# Antibody Fv design against a Timema beta-galactosidase galactose-binding domain-containing protein

Target sequence: MYRVTVDVSSPHDTFLDMSSWGKGNVFVNGFNVGRYFPAAGPAKTLYIPAPLLNAGTNEILVFELFTPASQLVFRETPILG

Starting Fv, numbered sequentially along each chain: VH: QVQLVQSGAEVKKPGSSVKVSCKASGGNFRSFEISWVRQAPGQGLEWMGSIIVYSGTTNYAQKFQGRVTITADESTSTAYMELSSLRSEDTAVYYCARLLLTSDNHWGQGTLVTVSS VL: DIQMTQSPSSVSASVGDRVTITCRASQGIGEILNWYQQKPGKAPKLLIYAADILNSGVPSRFSGSGSGTDFTLTISSLQPEDFATYYCQQLDDGFTFGQGTKVEIK

All structures and effects on binding described here are computed, not measured.

## The CDR loops and the target surface

Round 1 combines VH Ser31 to Asp, VH Leu101 to Trp and VL Asp93 to Tyr, and predicted affinity is far lower than that of the starting design, which remains the current lead. VH Leu101 packs against target Phe27, Gly30 and Phe63 and forms a backbone hydrogen bond with Gly30, while VH Ser31 rests on target Pro51. Tryptophan may be too bulky here, but the variant cannot be placed reliably and no single mutation can be blamed.

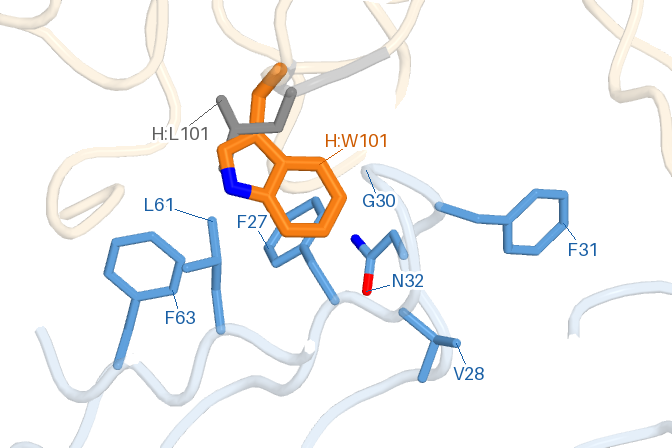
VH Leu101 to Trp, overlaid on the earlier pose near target Phe27, Gly30 and Phe63, with the old side chain gray, the new one orange and target residues blue. These views use one predicted model apiece and draw its polar contacts as dashes; the description keeps to bonds found in a majority of the models.

Round 2 tests VL Ile53 to Leu, and the takeaway is that predicted binding holds about steady. Leucine in this CDR-L2 position packs against target Met1, which isoleucine only grazes, but VH Leu100 loses its packing on target Phe31 and VH Leu101 its packing on Gly30. The changes may cancel, and the mutation is not kept.

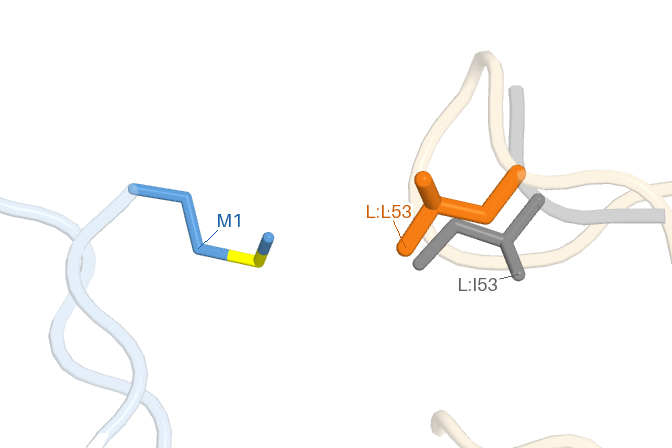
VL Ile53 to Leu beside target Met1.

After VH Tyr54 to Leu and VH Thr102 to Gly in round 3, predicted affinity is higher, and the pair enters the current lead. Tyr54 in CDR-H2 covered target Pro49, Pro51 and Leu52, whereas leucine keeps only Pro49; Gly102 in CDR-H3 largely gives up threonine's contact with target Gly30. Elsewhere, VH Leu101 reaches target Leu61, and the framework residue VL Tyr49 packs and hydrogen-bonds with target Glu59, although VL Asp92 loses a backbone hydrogen bond to target Asn32. Smaller side chains may let the Fv settle differently, but their separate contributions are unknown.

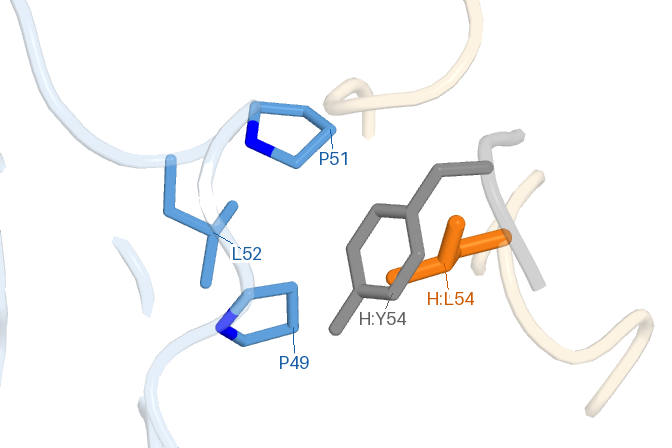
VH Tyr54 to Leu beside target Pro49, Pro51 and Leu52.

Under round 4's VH Phe32 to Leu, VL Tyr49 to Met and VL Ala50 to Tyr, predicted affinity drops sharply. No dependable pose emerges, and the set is discarded. Methionine lacks the hydroxyl with which VL Tyr49 can bond to target Glu59, and tyrosine adds bulk where VL Ala50 meets target Met1. Either could matter more than VH Phe32, which only brushes target Phe31.

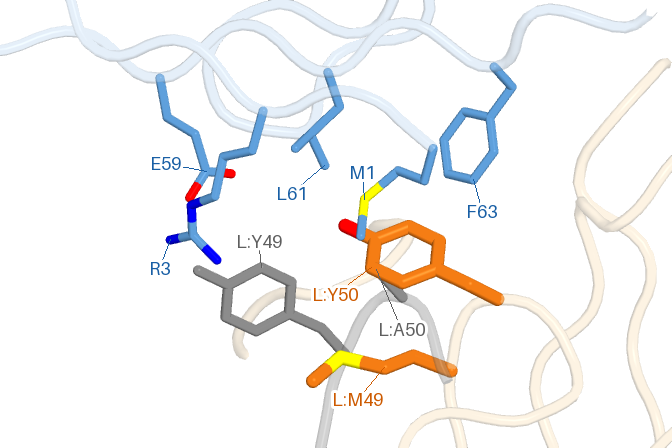
VL Ala50 to Tyr and VL Tyr49 to Met near target Met1, Arg3 and Glu59.

## Around target Phe27, Gly30 and Phe63

The round 5 variant carries VL Ile32 to Met, and its computed affinity is decreased relative to the current lead, which stands. Methionine preserves this CDR-L1 residue's packing on target Phe27 and Phe63 and adds Asn25, while VL Leu91 gains contacts with target Phe27 and Asn32. However, VL Tyr49 leaves target Glu59 and VL Ile53 leaves Met1. The longer side chain appears to buy local contact at the expense of the neighboring surface.

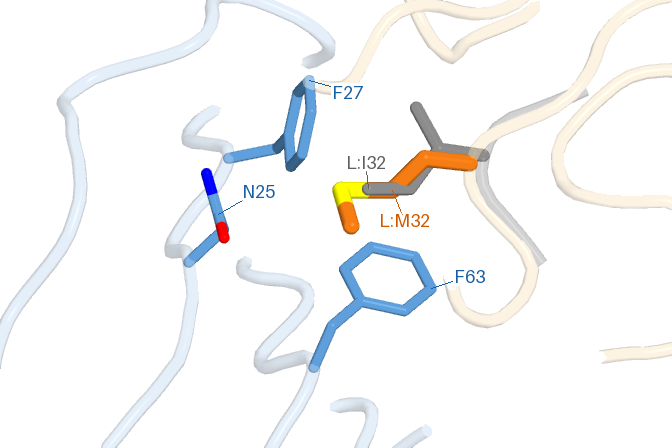
VL Ile32 to Met against target Asn25, Phe27 and Phe63.

For VH Leu100 to Phe in round 6, predicted affinity is lower than the current lead's, so leucine stays. Both side chains pack on target Gly30 and Phe31. VH Asn28 gains packing on target Pro51 and VL Leu91 on Phe27, but VH Leu101 no longer packs on Leu61, nor VL Tyr49 on Glu59. The ring plausibly shifts the Fv without reaching any new partner itself.

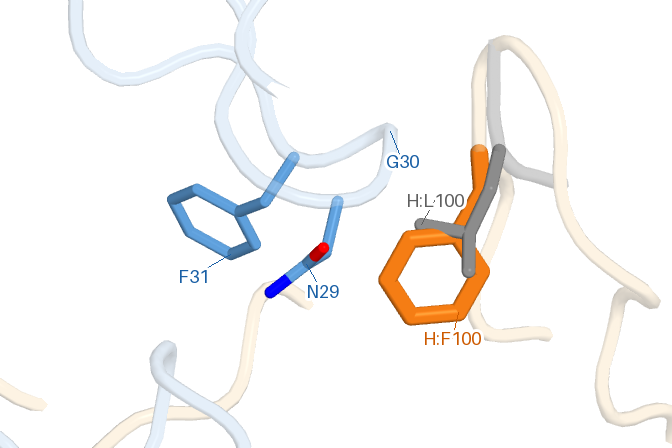
VH Leu100 to Phe beside target Asn29, Gly30 and Phe31.

Round 7 pairs VH Asn28 to Phe with VH Gly102 to Leu, and predicted binding deteriorates severely. The original residues only skim target Pro51 and Gly30, respectively. Such light contact need not mean spare room, and leucine may crowd the target loop at Gly30. The rejected variant has no reliable pose with which to check this.

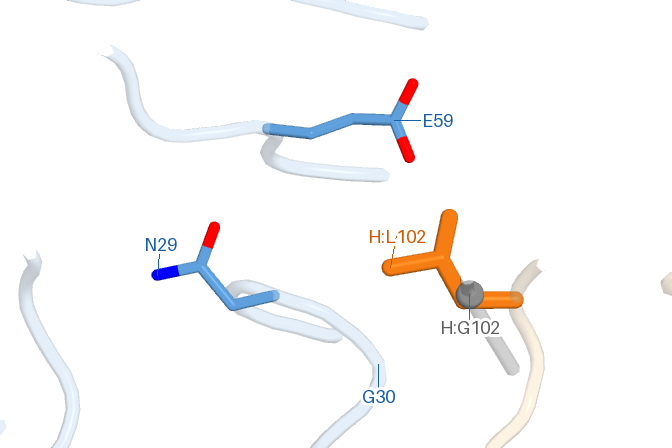
VH Gly102 to Leu near target Asn29, Gly30 and Glu59.

After round 8 introduces VH Glu33 to Tyr, VL Ile32 to Val and VL Ile53 to Asn, predicted affinity is much lower, and none is retained. The original residues pack on target Phe31, on Phe27 and Phe63, and on Met1 and Arg3, respectively. The mutations enlarge the first, shorten the second and make the third polar; with the pose uncertain, their effects cannot be separated.

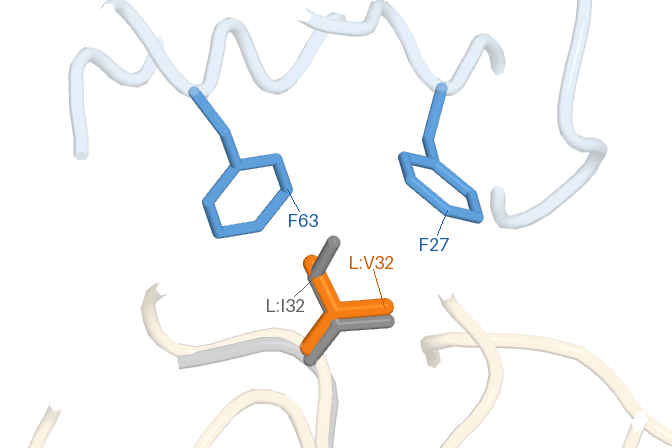
VL Ile32 to Val beside target Phe27 and Phe63.

Under VH Leu101 to Ile and VL Glu31 to Lys in round 9, computed affinity falls steeply, leaving no trustworthy pose and the current lead unchanged. Isoleucine is as hydrophobic as leucine but branches nearer the backbone, which may fit poorly among target Phe27, Leu61 and Phe63. The charge reversal is an equally plausible cause, since VL Glu31 hydrogen-bonds to the backbone of target Met1 and packs on Phe63.

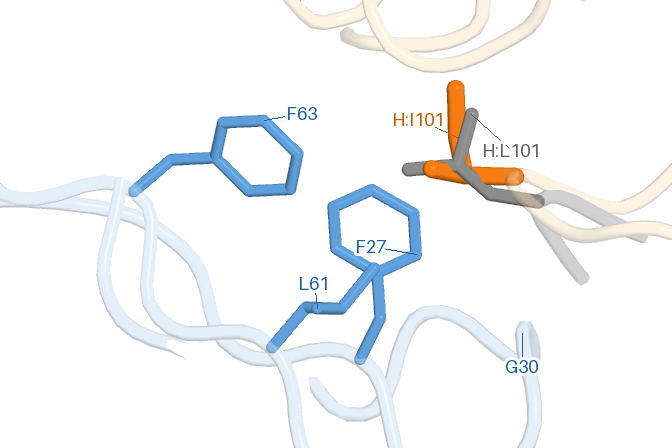
VH Leu101 to Ile among target Phe27, Gly30, Leu61 and Phe63.

The round 10 variant, VH Leu101 to Asn with VL Leu91 to Met, has greatly decreased predicted affinity and is set aside. VL Leu91 makes only marginal contact with target Phe27, whereas VH Leu101 lies on the hydrophobic face of Phe27, Leu61 and Phe63. Burying a polar amide there would probably be costly, though the variant gives no firm pose to confirm it.

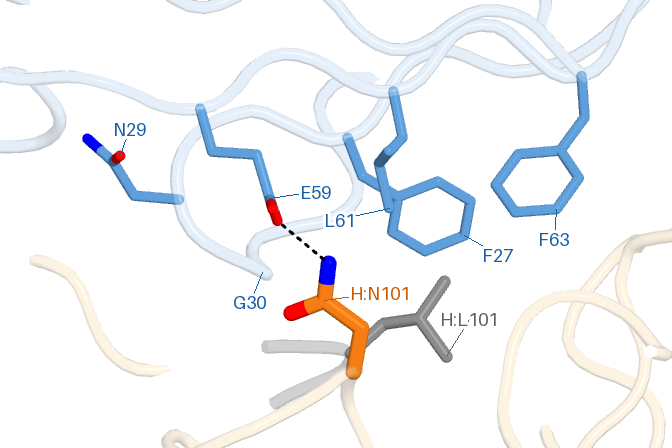
VH Leu101 to Asn near target Phe27, Leu61 and Phe63.

For round 11, VH Ser31 to Leu with VL Ile32 to Phe, predicted affinity is far below that of the current lead, which is retained. VH Ser31 already packs on target Pro51 and Leu52, and VL Ile32 on Phe27 and Phe63. Both replacements suit these nonpolar partners chemically but may be too large, and the complex is no longer modelled with confidence.

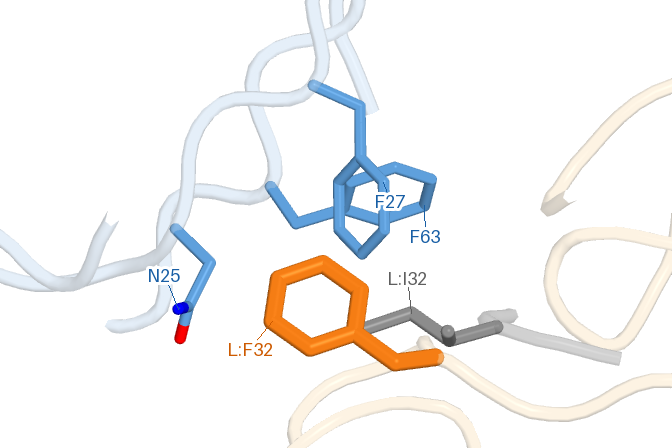
VL Ile32 to Phe beside target Asn25, Phe27 and Phe63.

Round 12 brings VH Glu33 to Trp, VL Ile32 to Leu and VL Tyr49 to Asp, and predicted binding worsens greatly. The discarded variant has no settled pose. Aspartate replaces a hydrogen-bond partner of target Glu59 with a like charge, which could repel it, while the other mutations alter side chains that pack on target Phe31, Phe27 and Phe63.

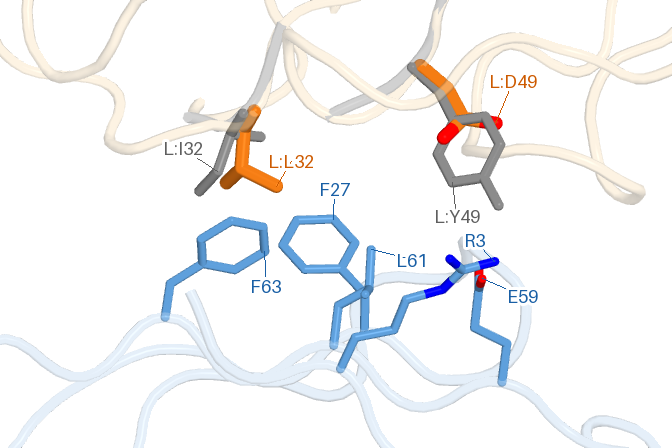
VL Ile32 to Leu and VL Tyr49 to Asp, overlaid on the earlier pose near target Phe27, Glu59 and Phe63.

After VL Gly30 to Ser in round 13, predicted affinity is higher, and this variant becomes the current lead. Glycine in this CDR-L1 position has no consistent target contact, whereas serine packs on target Phe63. The gain belongs to this mutation alone, and probably reflects a small side chain extending the contact surface without displacing its neighbors.

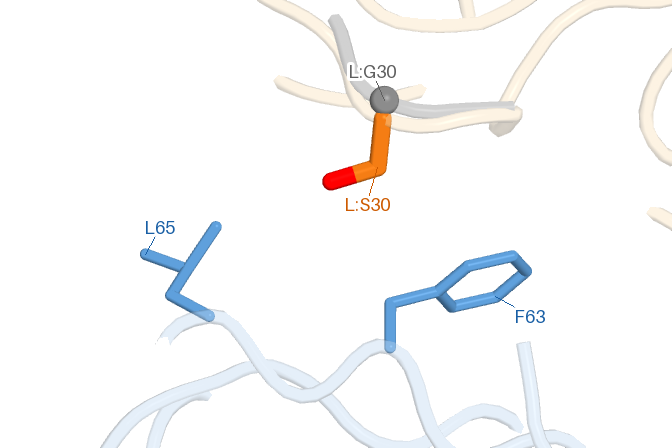
VL Gly30 to Ser beside target Phe63 and Leu65.

## The target Pro49 loop and the surfaces near Phe31 and Arg35

Under round 14's VH Phe32 to Tyr, VH Leu54 to Tyr and VL Ile53 to Thr, predicted affinity goes down, and the current lead is kept. VH Tyr54 recovers target Pro51 and Leu52, while VH Tyr32, like phenylalanine, hardly reaches target Phe31. VL Thr53 exchanges packing on target Met1 and Arg3 for a hydrogen bond to Arg3. VL Tyr49 again loses target Glu59, suggesting that this contact matters more than wider coverage around Pro51.

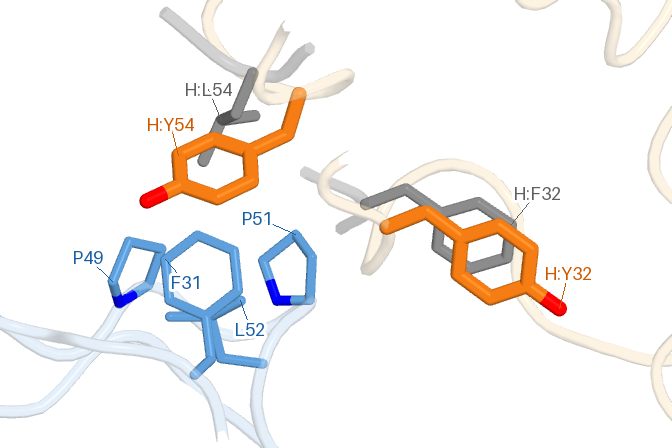
VH Leu54 to Tyr and VH Phe32 to Tyr near target Phe31, Pro49, Pro51 and Leu52.

The round 15 variant carries VH Glu33 to Phe, VL Ile32 to Val and VL Asp92 to Leu, and its computed affinity is decreased, so it is not adopted. VH Phe33 still packs on target Phe31, and VL Val32 on Phe27 and Phe63. In CDR-L3, however, leucine trades aspartate's salt bridge with target Arg35 for packing on Asn25. The lost charge pair is the most visible explanation, although it is not tested alone.

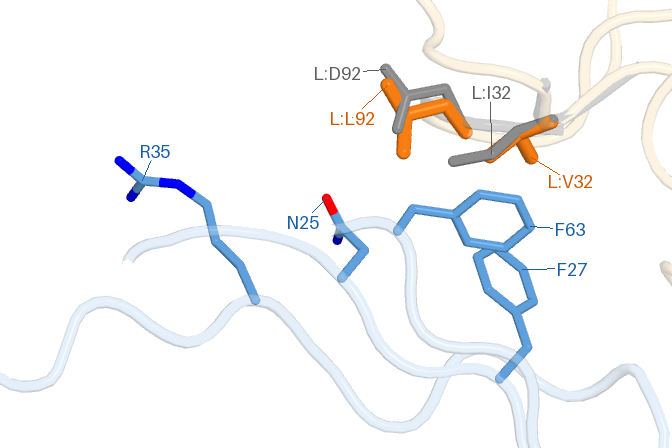
VL Ile32 to Val and VL Asp92 to Leu near target Asn25, Phe27, Arg35 and Phe63.

## CDR-H1 and CDR-H3 with the neighboring VL loops

For VH Ser31 to Lys, VH Leu101 to Gly and VL Ile32 to Tyr in round 16, predicted affinity is far lower, and all are dropped. Glycine removes the side chain lying on target Phe27, Gly30, Leu61 and Phe63. Tyrosine adds bulk on the same face, and lysine brings a long, charged side chain near target Pro51. Any of these could account for the absence of a credible pose.

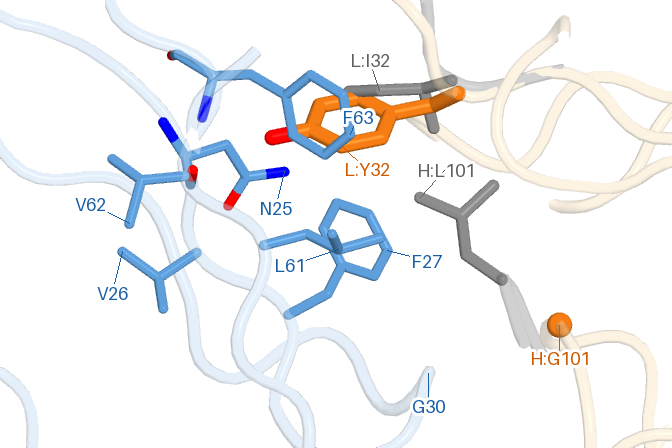
VL Ile32 to Tyr and VH Leu101 to Gly, overlaid on the earlier pose near target Phe27, Gly30, Leu61 and Phe63.

Round 17 joins VH Phe32 to Trp, VH Leu101 to Asn and VL Ser30 to Thr, and predicted binding deteriorates sharply. The variant cannot be positioned reliably and is not kept. As in round 10, a polar amide on the target's hydrophobic face is a likely contributor, though enlarging VH Phe32 near target Phe31 or VL Ser30 against Phe63 may also matter.

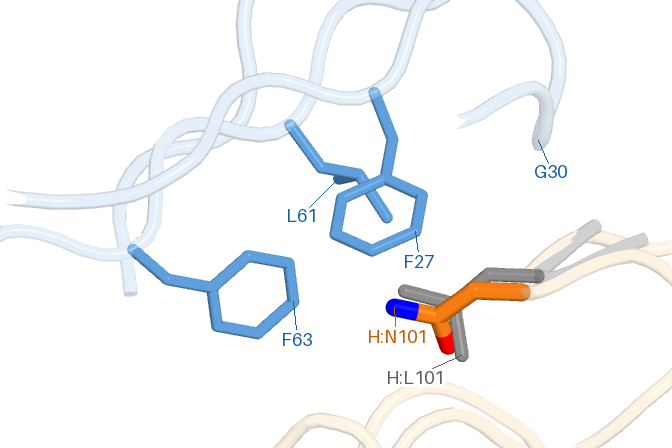
VH Leu101 to Asn among target Phe27, Gly30, Leu61 and Phe63.

After VH Ser31 to Gly, VH Gly102 to Ser and VL Gly94 to Leu in round 18, predicted affinity is higher, and all three enter the current lead. VH Gly31 replaces packing on target Pro51 with glancing contact with Phe31, Pro51 and Leu52. VH Ser102 skims target Asn29 and Glu59 as well as Gly30, and VL residue 94 has no lasting target contact in either form. Elsewhere, VH Arg30 gains packing on target Pro51 and VL Asp92 a hydrogen bond to Asn25, while VL Ile53 loses its packing on Met1. These indirect changes may explain the gain, which cannot be assigned to one mutation.

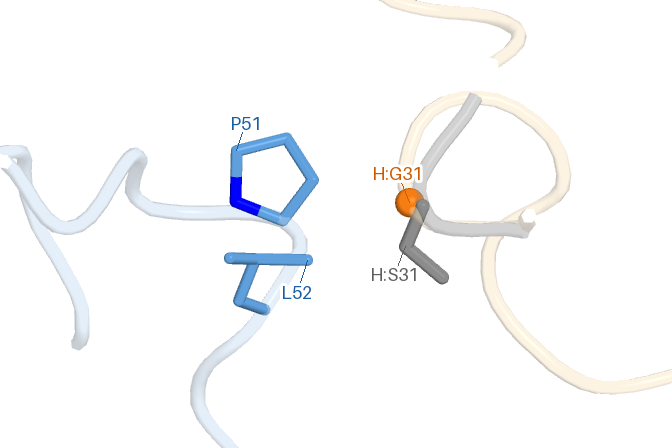
VH Ser31 to Gly beside target Pro51 and Leu52.

## What the target favors

The round 18 design is the best overall, with a confidently modelled interface and predicted binding far better than at the start. It carries VH Gly31, Leu54 and Ser102, and VL Ser30 and Leu94.

Final sequence: VH: QVQLVQSGAEVKKPGSSVKVSCKASGGNFRGFEISWVRQAPGQGLEWMGSIIVLSGTTNYAQKFQGRVTITADESTSTAYMELSSLRSEDTAVYYCARLLLSSDNHWGQGTLVTVSS VL: DIQMTQSPSSVSASVGDRVTITCRASQGISEILNWYQQKPGKAPKLLIYAADILNSGVPSRFSGSGSGTDFTLTISSLQPEDFATYYCQQLDDLFTFGQGTKVEIK

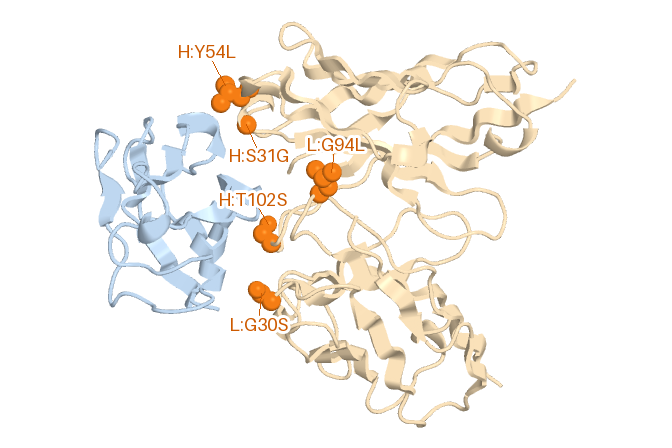
The whole final complex, with the target pale blue, the binder pale orange and side chains that differ from the start as orange spheres.

The predictions favor medium-sized aliphatic side chains on the target's hydrophobic face. VH Leu101 covers target Phe27, Leu61 and Phe63 and bonds to the Gly30 backbone, flanked by VL Ile32 and the small VL Ser30. Every variant replacing VH Leu101 or VL Ile32 fares worse, though only VL Ile32 to Met is tested alone. VH Leu100, Glu33 and Ile52 pack on target Phe31, while VH Leu54 meets Pro49 and VH Asn28 and Arg30 meet Pro51.

Around this core, the models favor specific polar partners: VL Tyr49 hydrogen-bonding to target Arg3 and Glu59, and an acidic VL Asp92 pairing with Arg35 and bonding to Asn25. Glycine or serine appears to suit VH positions 31 and 102.

The predictions argue against aromatic replacements at VH 33, 100 and 101, a polar or missing side chain at VH 101, and extra bulk at VL 32. They also disfavor contacts gained at the cost of the interaction between VL Tyr49 and target Glu59.